A tyrosine on a short helix marks the binding site on the target, a phage protein from Hyphomicrobiales. Beside it runs a loop bearing a leucine and two glutamates, ending at an arginine. Every structure and binding outcome here is computed rather than measured.

Target: MIEVQRVGEGDPLDFEVVVREGESETRHRVTMSDVKSKQLTAGKHTPERCLEAAFRFLLDREPKESILARFDMSVISRYFPEFEQELPRYLSRL

Starting binder, 92 residues: SQEEREQAFDAAKVLINLGERLKKKIPEEARDTLQDMIDELRAAKDAGDFSAALETAKEMIEYLEENGIPSKDYGAFRMVKDIFAELLEKYQ

Backbone model:
Amino acid sequence: MIEVQRVGEGDPLDFEVVVREGESETRHRVTMSDVKSKQLTAGKHTPERCLEAAFRFLLDREPKESILARFDMSVISRYFPEFEQELPRYLSRL
Amino acid sequence: SQEEREQAFDAAKVLINLGERLKKKIPEEARDTLQDMIDELRAAKDAGDFSAALETAKEMIEYLEENGIPSKDYGAFRMVKDIFAELLEKYQ
């Protein structure tokens, strides 16, 4: 279960993401520029939906414990080059 | 800085998890040494020992690469390797 909550105003956008699996959870602080959010979603999804899809992408590849506690959204593309190509598939499943 | 310390310990947690998951993929004779490094890194992280965490993380990354785990094959490994490389360059 993935929960996304905006925790700040301004740019970059600022979120807390909680990932829960059974009795364990991890918490992540993620930033994302408004421009990047619109680019990634073709302007058709909220930043919160974008982050949920991004975390589903990550969790298909890594356990939640291998996701940094704090990062900017741009980190994902840098270390998972297929991210931007695959993200629409994850967005369509929301 | 406090942010860099938190980044180091966050990256250490990720590296510990990677080491535990990837131990079965290295030669059996190398696994005890890797486990010792995992335990040492966890102790450094839990004690808040920034210098020890950086030194142990460097050794562990090199050991994984020497024993058949190339960082290029794992996004999370590349990520923590870059984080520690930057911190080590700054704080050697």

The binder lays helix 1 along target residues Glu62 to Arg70, and helix 4 against target Leu68 and Tyr79. Each design mutates the best design so far, initially this starting binder.

Problem: Binder Asn17 touches target Glu65 and hydrogen-bonds to Ser66, while binder Asp82 hydrogen-bonds to target Tyr79. With N17L and D82W, is predicted binding tightened or loosened?

Solution: Loosened, by the look of it. Leu17 keeps the Glu65 contact and Trp82 lies against target Arg78 and Tyr79, but both hydrogen bonds disappear. Either loss may contribute.

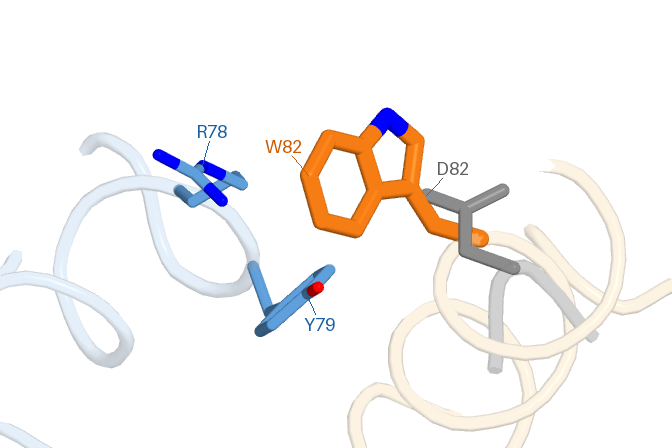
D82W beside target Arg78 and Tyr79; close-ups show old side chains in gray, new ones in orange and target residues in blue. Each close-up shows one of several predicted models, with close polar atoms joined by dashes; a bond that most other predictions lack is treated as absent in the text.

Problem: Binder Asn17 meets target Glu65 and Ser66, whereas Ile26 and Thr56 make no lasting target contact. Weaker or stronger: the modelled binding with N17H, I26L and T56I?

Solution: Stronger, and all three carry forward. His17 rests on target Pro63 and Glu65, and binder Asp10 trades its contacts with target Leu68 and Ala69 for a salt bridge to Arg70. The ring may suit the proline, though Leu26 and Ile56 could help indirectly.

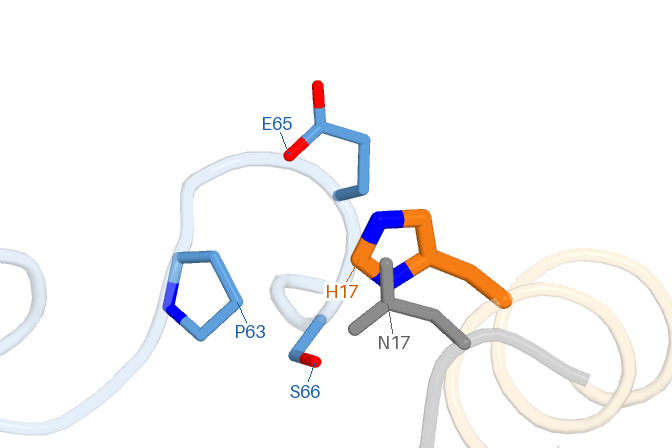
N17H with target Pro63, Glu65 and Ser66.

Problem: Binder Asp10 now pairs with target Arg70. Following D10K, how does predicted binding compare with the best design so far?

Solution: It is far worse, and no reliable bound arrangement emerges. Lysine probably brings a repelling positive charge to the arginine.

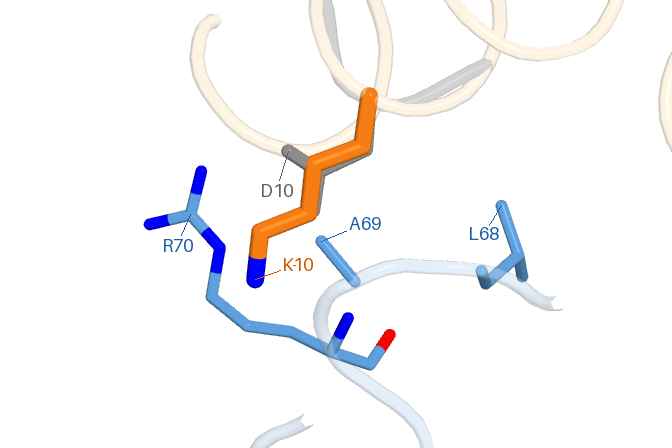
D10K overlaid on the earlier pose, with target Leu68, Ala69 and Arg70.

Problem: Binder Met79, on helix 4, sits against target Leu68 and Tyr79. Does M79L compromise predicted binding?

Solution: It doesn't; it strengthens it, and is kept. Leu79 also reaches target Val75 and Arg78, and binder Glu86 gains a salt bridge to that arginine, although binder Asp82 and Ile83 lose their contacts. The branched side chain seems to fill this hydrophobic patch better in this setting.

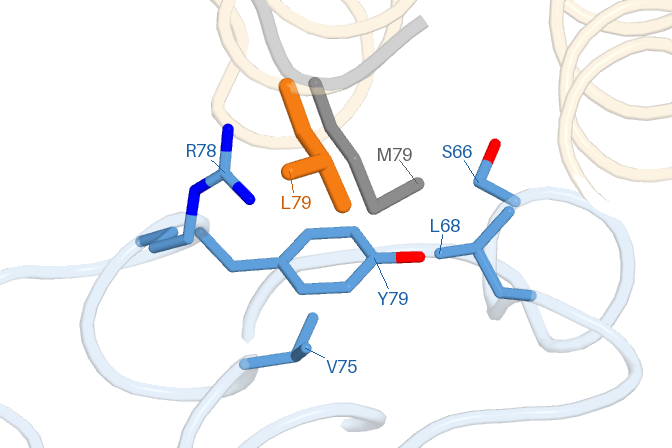
M79L among target Ser66, Leu68, Val75, Arg78 and Tyr79.

Problem: Binder His17 touches target Pro63 and Glu65, and binder Arg78 hydrogen-bonds to the backbone of target Tyr79. Between the best design so far and one with H17A and R78Q, which is predicted to bind more strongly?

Solution: The best design so far. Ala17 no longer reaches Pro63, Gln78 touches Tyr79 without the hydrogen bond, and the binder's polar links to target Glu62 vanish. Either shortened side chain could be responsible.

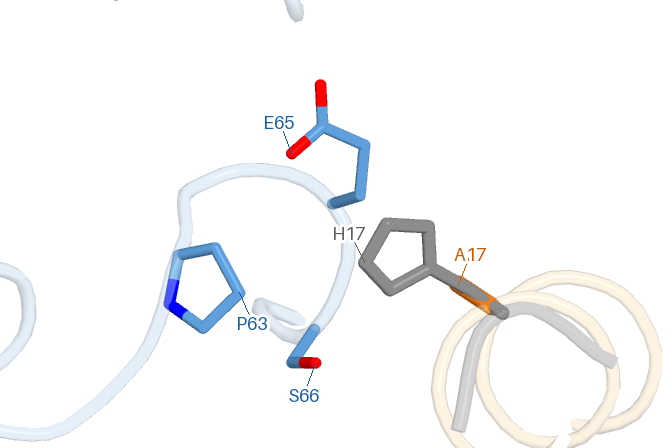
H17A with target Pro63, Glu65 and Ser66.

Problem: Binder His17 spans target Pro63 and Glu65, while Phe77 has no regular target partner. With H17A and F77Y, is modelled binding tightened or loosened?

Solution: Loosened, it appears. Tyr77 stays off the target, and Ala17 again touches only Glu65. Two setbacks sharing H17A suggest that the ring matters, though neither isolates it.

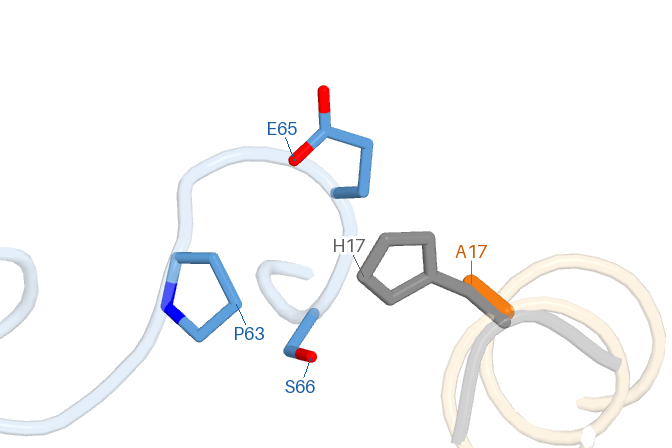
H17A beside target Pro63, Glu65 and Ser66.

Problem: Binder Glu6 forms a salt bridge with target Arg70, and the backbone of binder Gly75 hydrogen-bonds to target Glu62. Weaker or stronger: the computed binding with E6M and G75A?

Solution: Stronger, so both stay. Met6 lies along Arg70, Ala75 touches target Tyr79 and Phe80, and binder Asp82 regains its hydrogen bond to Tyr79. Nonpolar packing may outweigh the lost polar links to Arg70 and Glu62, and alanine may also steady helix 4.

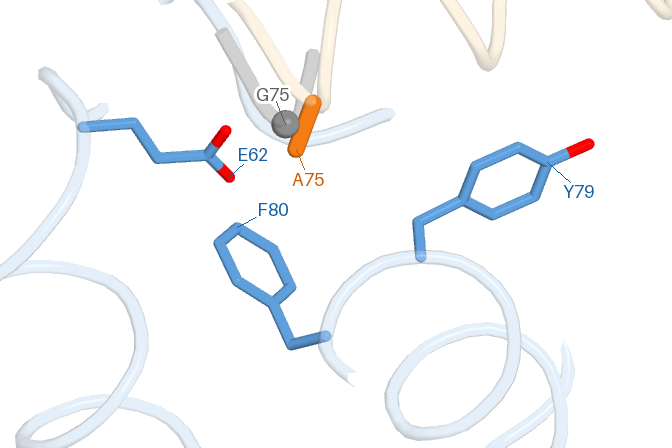
G75A with target Glu62, Tyr79 and Phe80.

Problem: Binder Val14 contacts target Ser66 and Leu68, Leu18 grazes Ser66, and Ala75 meets target Tyr79 and Phe80. Following V14T, L18P and A75G, how does predicted binding compare?

Solution: It is much worse, with no dependable placement of the binder. Proline likely disrupts helix 1, but the polar threonine and the lost methyl at 75 may add to the damage.

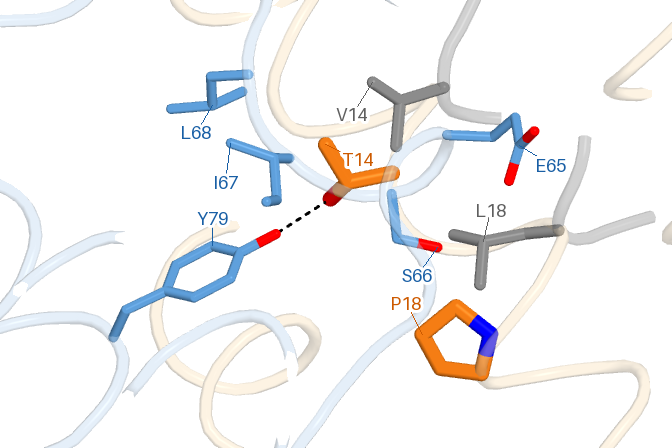
V14T and L18P near target Glu65, Ser66, Ile67, Leu68 and Tyr79.

Problem: Binder Met6 touches target Arg70, and binder Leu79 touches target Leu68, Val75 and Tyr79. Do M6Y and L79M compromise predicted binding?

Solution: They strengthen it, and both are retained. Tyr6 rests on Arg70, plausibly because aromatic rings favor its flat, charged tip. Binder Asp10 gives up its salt bridge and settles against target Leu68 and Ala69, hydrogen-bonding to the backbone. Met79 loses Val75; since leucine did better earlier, this reversal may depend on its surroundings or simply accompany a helpful tyrosine.

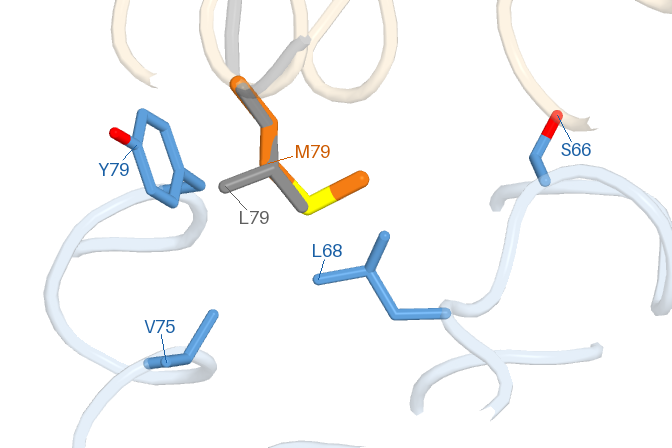
L79M among target Ser66, Leu68, Val75 and Tyr79.

Problem: Binder Asp10 holds the backbone of target Ala69 and Arg70, His17 meets target Pro63 and Glu65, and Met79 meets target Leu68 and Tyr79. Which ranks higher for predicted binding, the best design so far or one with D10E, H17R and M79L?

Solution: The best design so far, by a wide margin. The binder sits differently, and none of the new residues keeps a steady contact. Leucine has worked at 79, so suspicion falls on the longer side chains at 10 and 17.

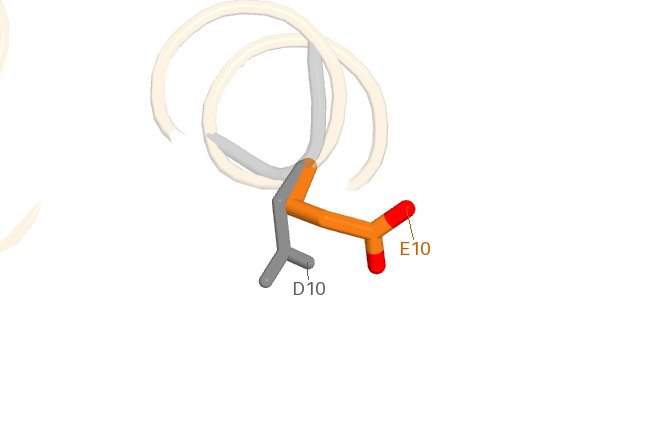
D10E, with the old binder laid onto the new pose and no target residue drawn.

Problem: Binder Val14 and Met79 both touch target Leu68, and binder Asp82 hydrogen-bonds to target Tyr79. With V14R, M79T and D82L, is modelled binding tightened or loosened?

Solution: Greatly loosened. The binder shifts, leaving all three without stable partners. Charged and polar replacements probably suit the hydrophobic Leu68 poorly, and leucine cannot supply the hydrogen bond.

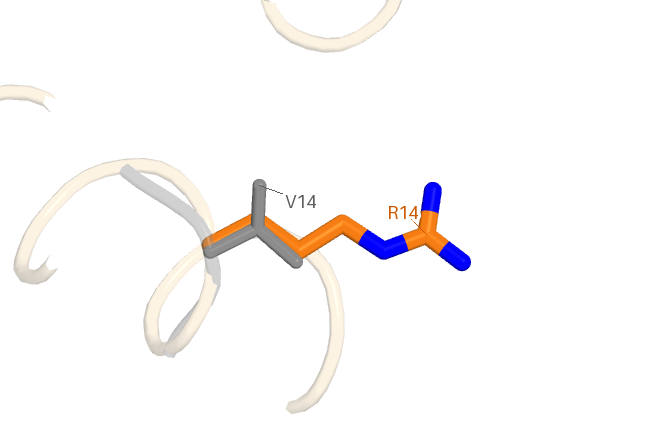
V14R, with the old binder laid onto the new pose and no target residue drawn.

Problem: Binder Tyr6 lies on target Arg70, and binder Asp82 bonds to target Tyr79. Weaker or stronger: the predicted binding with Y6W and D82F?

Solution: Much weaker. Trp6 still touches Arg70, while Phe82 meets target Arg78 and Tyr79 without hydrogen bonding. Binder Val14 loses target Leu68. The extra bulk may unseat the helices, but the contacts hardly explain so large a drop.

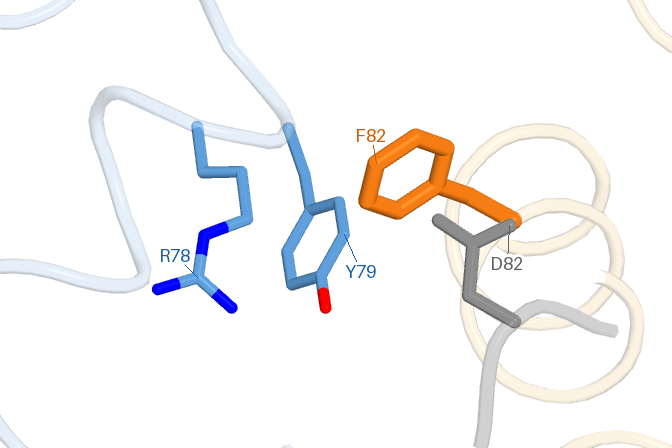
D82F beside target Arg78 and Tyr79.

Problem: Binder Asp10 nestles against target Leu68 and Ala69, bonding to the backbone of Ala69 and Arg70. Following D10Q, how does computed binding compare?

Solution: It is worse. Gln10 keeps the backbone bonds but no longer packs against Ala69, and binder Val14 slips off Leu68. Aspartate's short reach and negative charge probably both suit this spot.

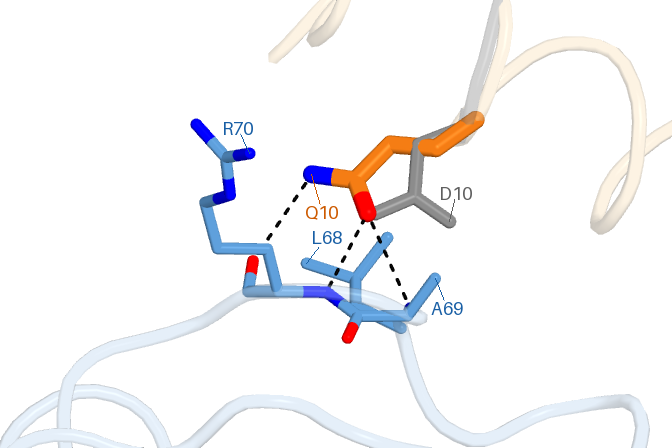
D10Q with target Leu68, Ala69 and Arg70.

Problem: Binder Tyr6 leans on target Arg70. Does Y6F compromise predicted binding?

Solution: No, it looks about the same, and tyrosine stays. Phe6 makes the same contact, suggesting that the hydroxyl is dispensable.

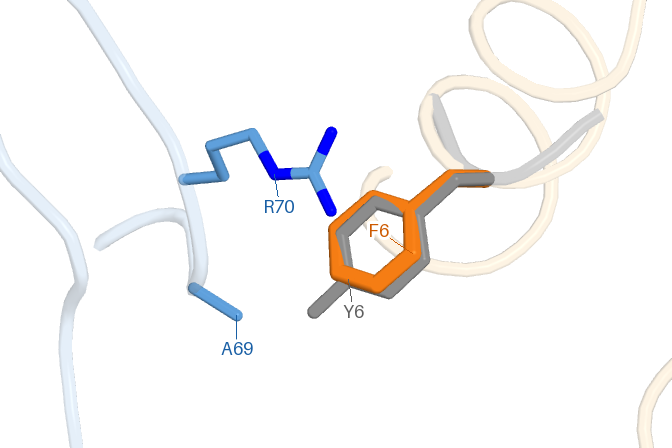
Y6F beside target Ala69 and Arg70.

Problem: Binder Asp10 grips the backbone of target Ala69 and Arg70, Ala11 brushes target Leu68, and Arg21 touches target Pro63 and hydrogen-bonds to Ser66. Is the best design so far or one with D10E, A11N and R21L predicted to bind more strongly?

Solution: The best design so far, by a long way; the variant finds no convincing position. Glutamate may be too long, asparagine may crowd Leu68, and leucine cannot bond to Ser66, but their effects cannot be separated.

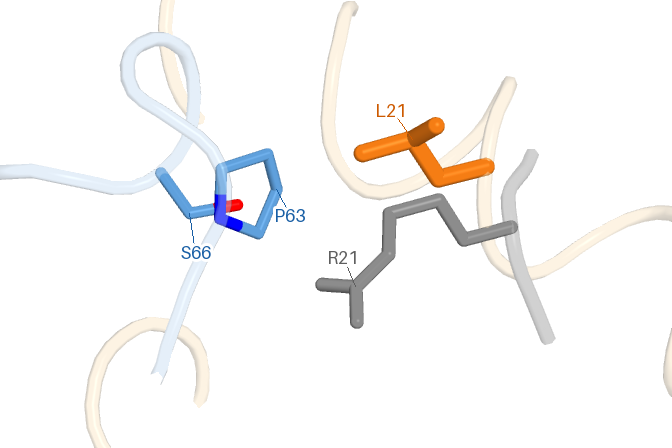
R21L near target Pro63 and Ser66.

Problem: Binder Val14 contacts target Ser66 and Leu68, His17 contacts target Pro63 and Glu65, and Ala76 skims target Glu62 and Ser66. With V14I, H17D and A76S, is predicted binding tightened or loosened?

Solution: Sharply loosened. Ile14 keeps both contacts and Ser76 hydrogen-bonds to Glu62, but Asp17 loses Pro63 and scarcely reaches Glu65. Repulsion between the two acids is a likely contributor.

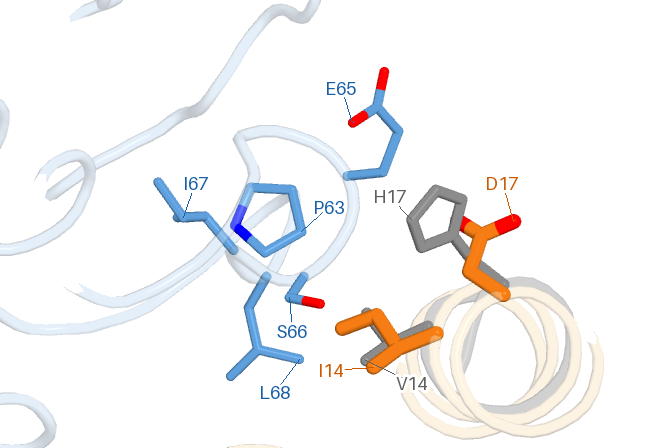
V14I and H17D with target Pro63, Glu65, Ser66, Ile67 and Leu68.

The overall best design carries E6Y, N17H, I26L, T56I and G75A. It has a confidently modelled interface and is predicted to bind far better than the starting binder.

Final binder: SQEERYQAFDAAKVLIHLGERLKKKLPEEARDTLQDMIDELRAAKDAGDFSAALEIAKEMIEYLEENGIPSKDYAAFRMVKDIFAELLEKYQ

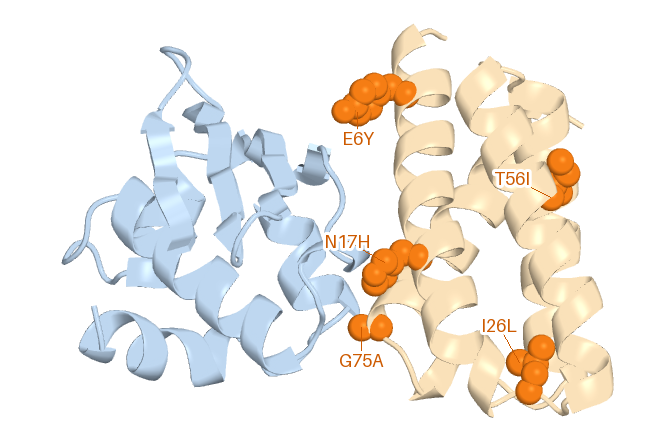
The final complex, with the target pale blue, the binder pale orange and side chains changed from the start as orange spheres.

On binder helix 1, the predictions favor tyrosine or phenylalanine at 6 against target Arg70 and, most clearly, aspartate at 10 for the backbone of target Ala69 and Arg70. They also favor valine at 14 against target Leu68, histidine at 17 over Pro63 and Glu65, and arginine at 21 bonding to Ser66. On helix 4, they favor alanine at 75 beside target Phe80, methionine or leucine at 79 and isoleucine at 83 against Leu68, and Arg78 and Asp82 as polar partners for target Tyr79.

The predictions discourage longer or positive side chains at 10, alanine or charged residues at 17, proline within helix 1, polar replacements at 14 or 79, and large hydrophobic groups at 82. Apart from position 10, these warnings come from combined mutations and are less certain.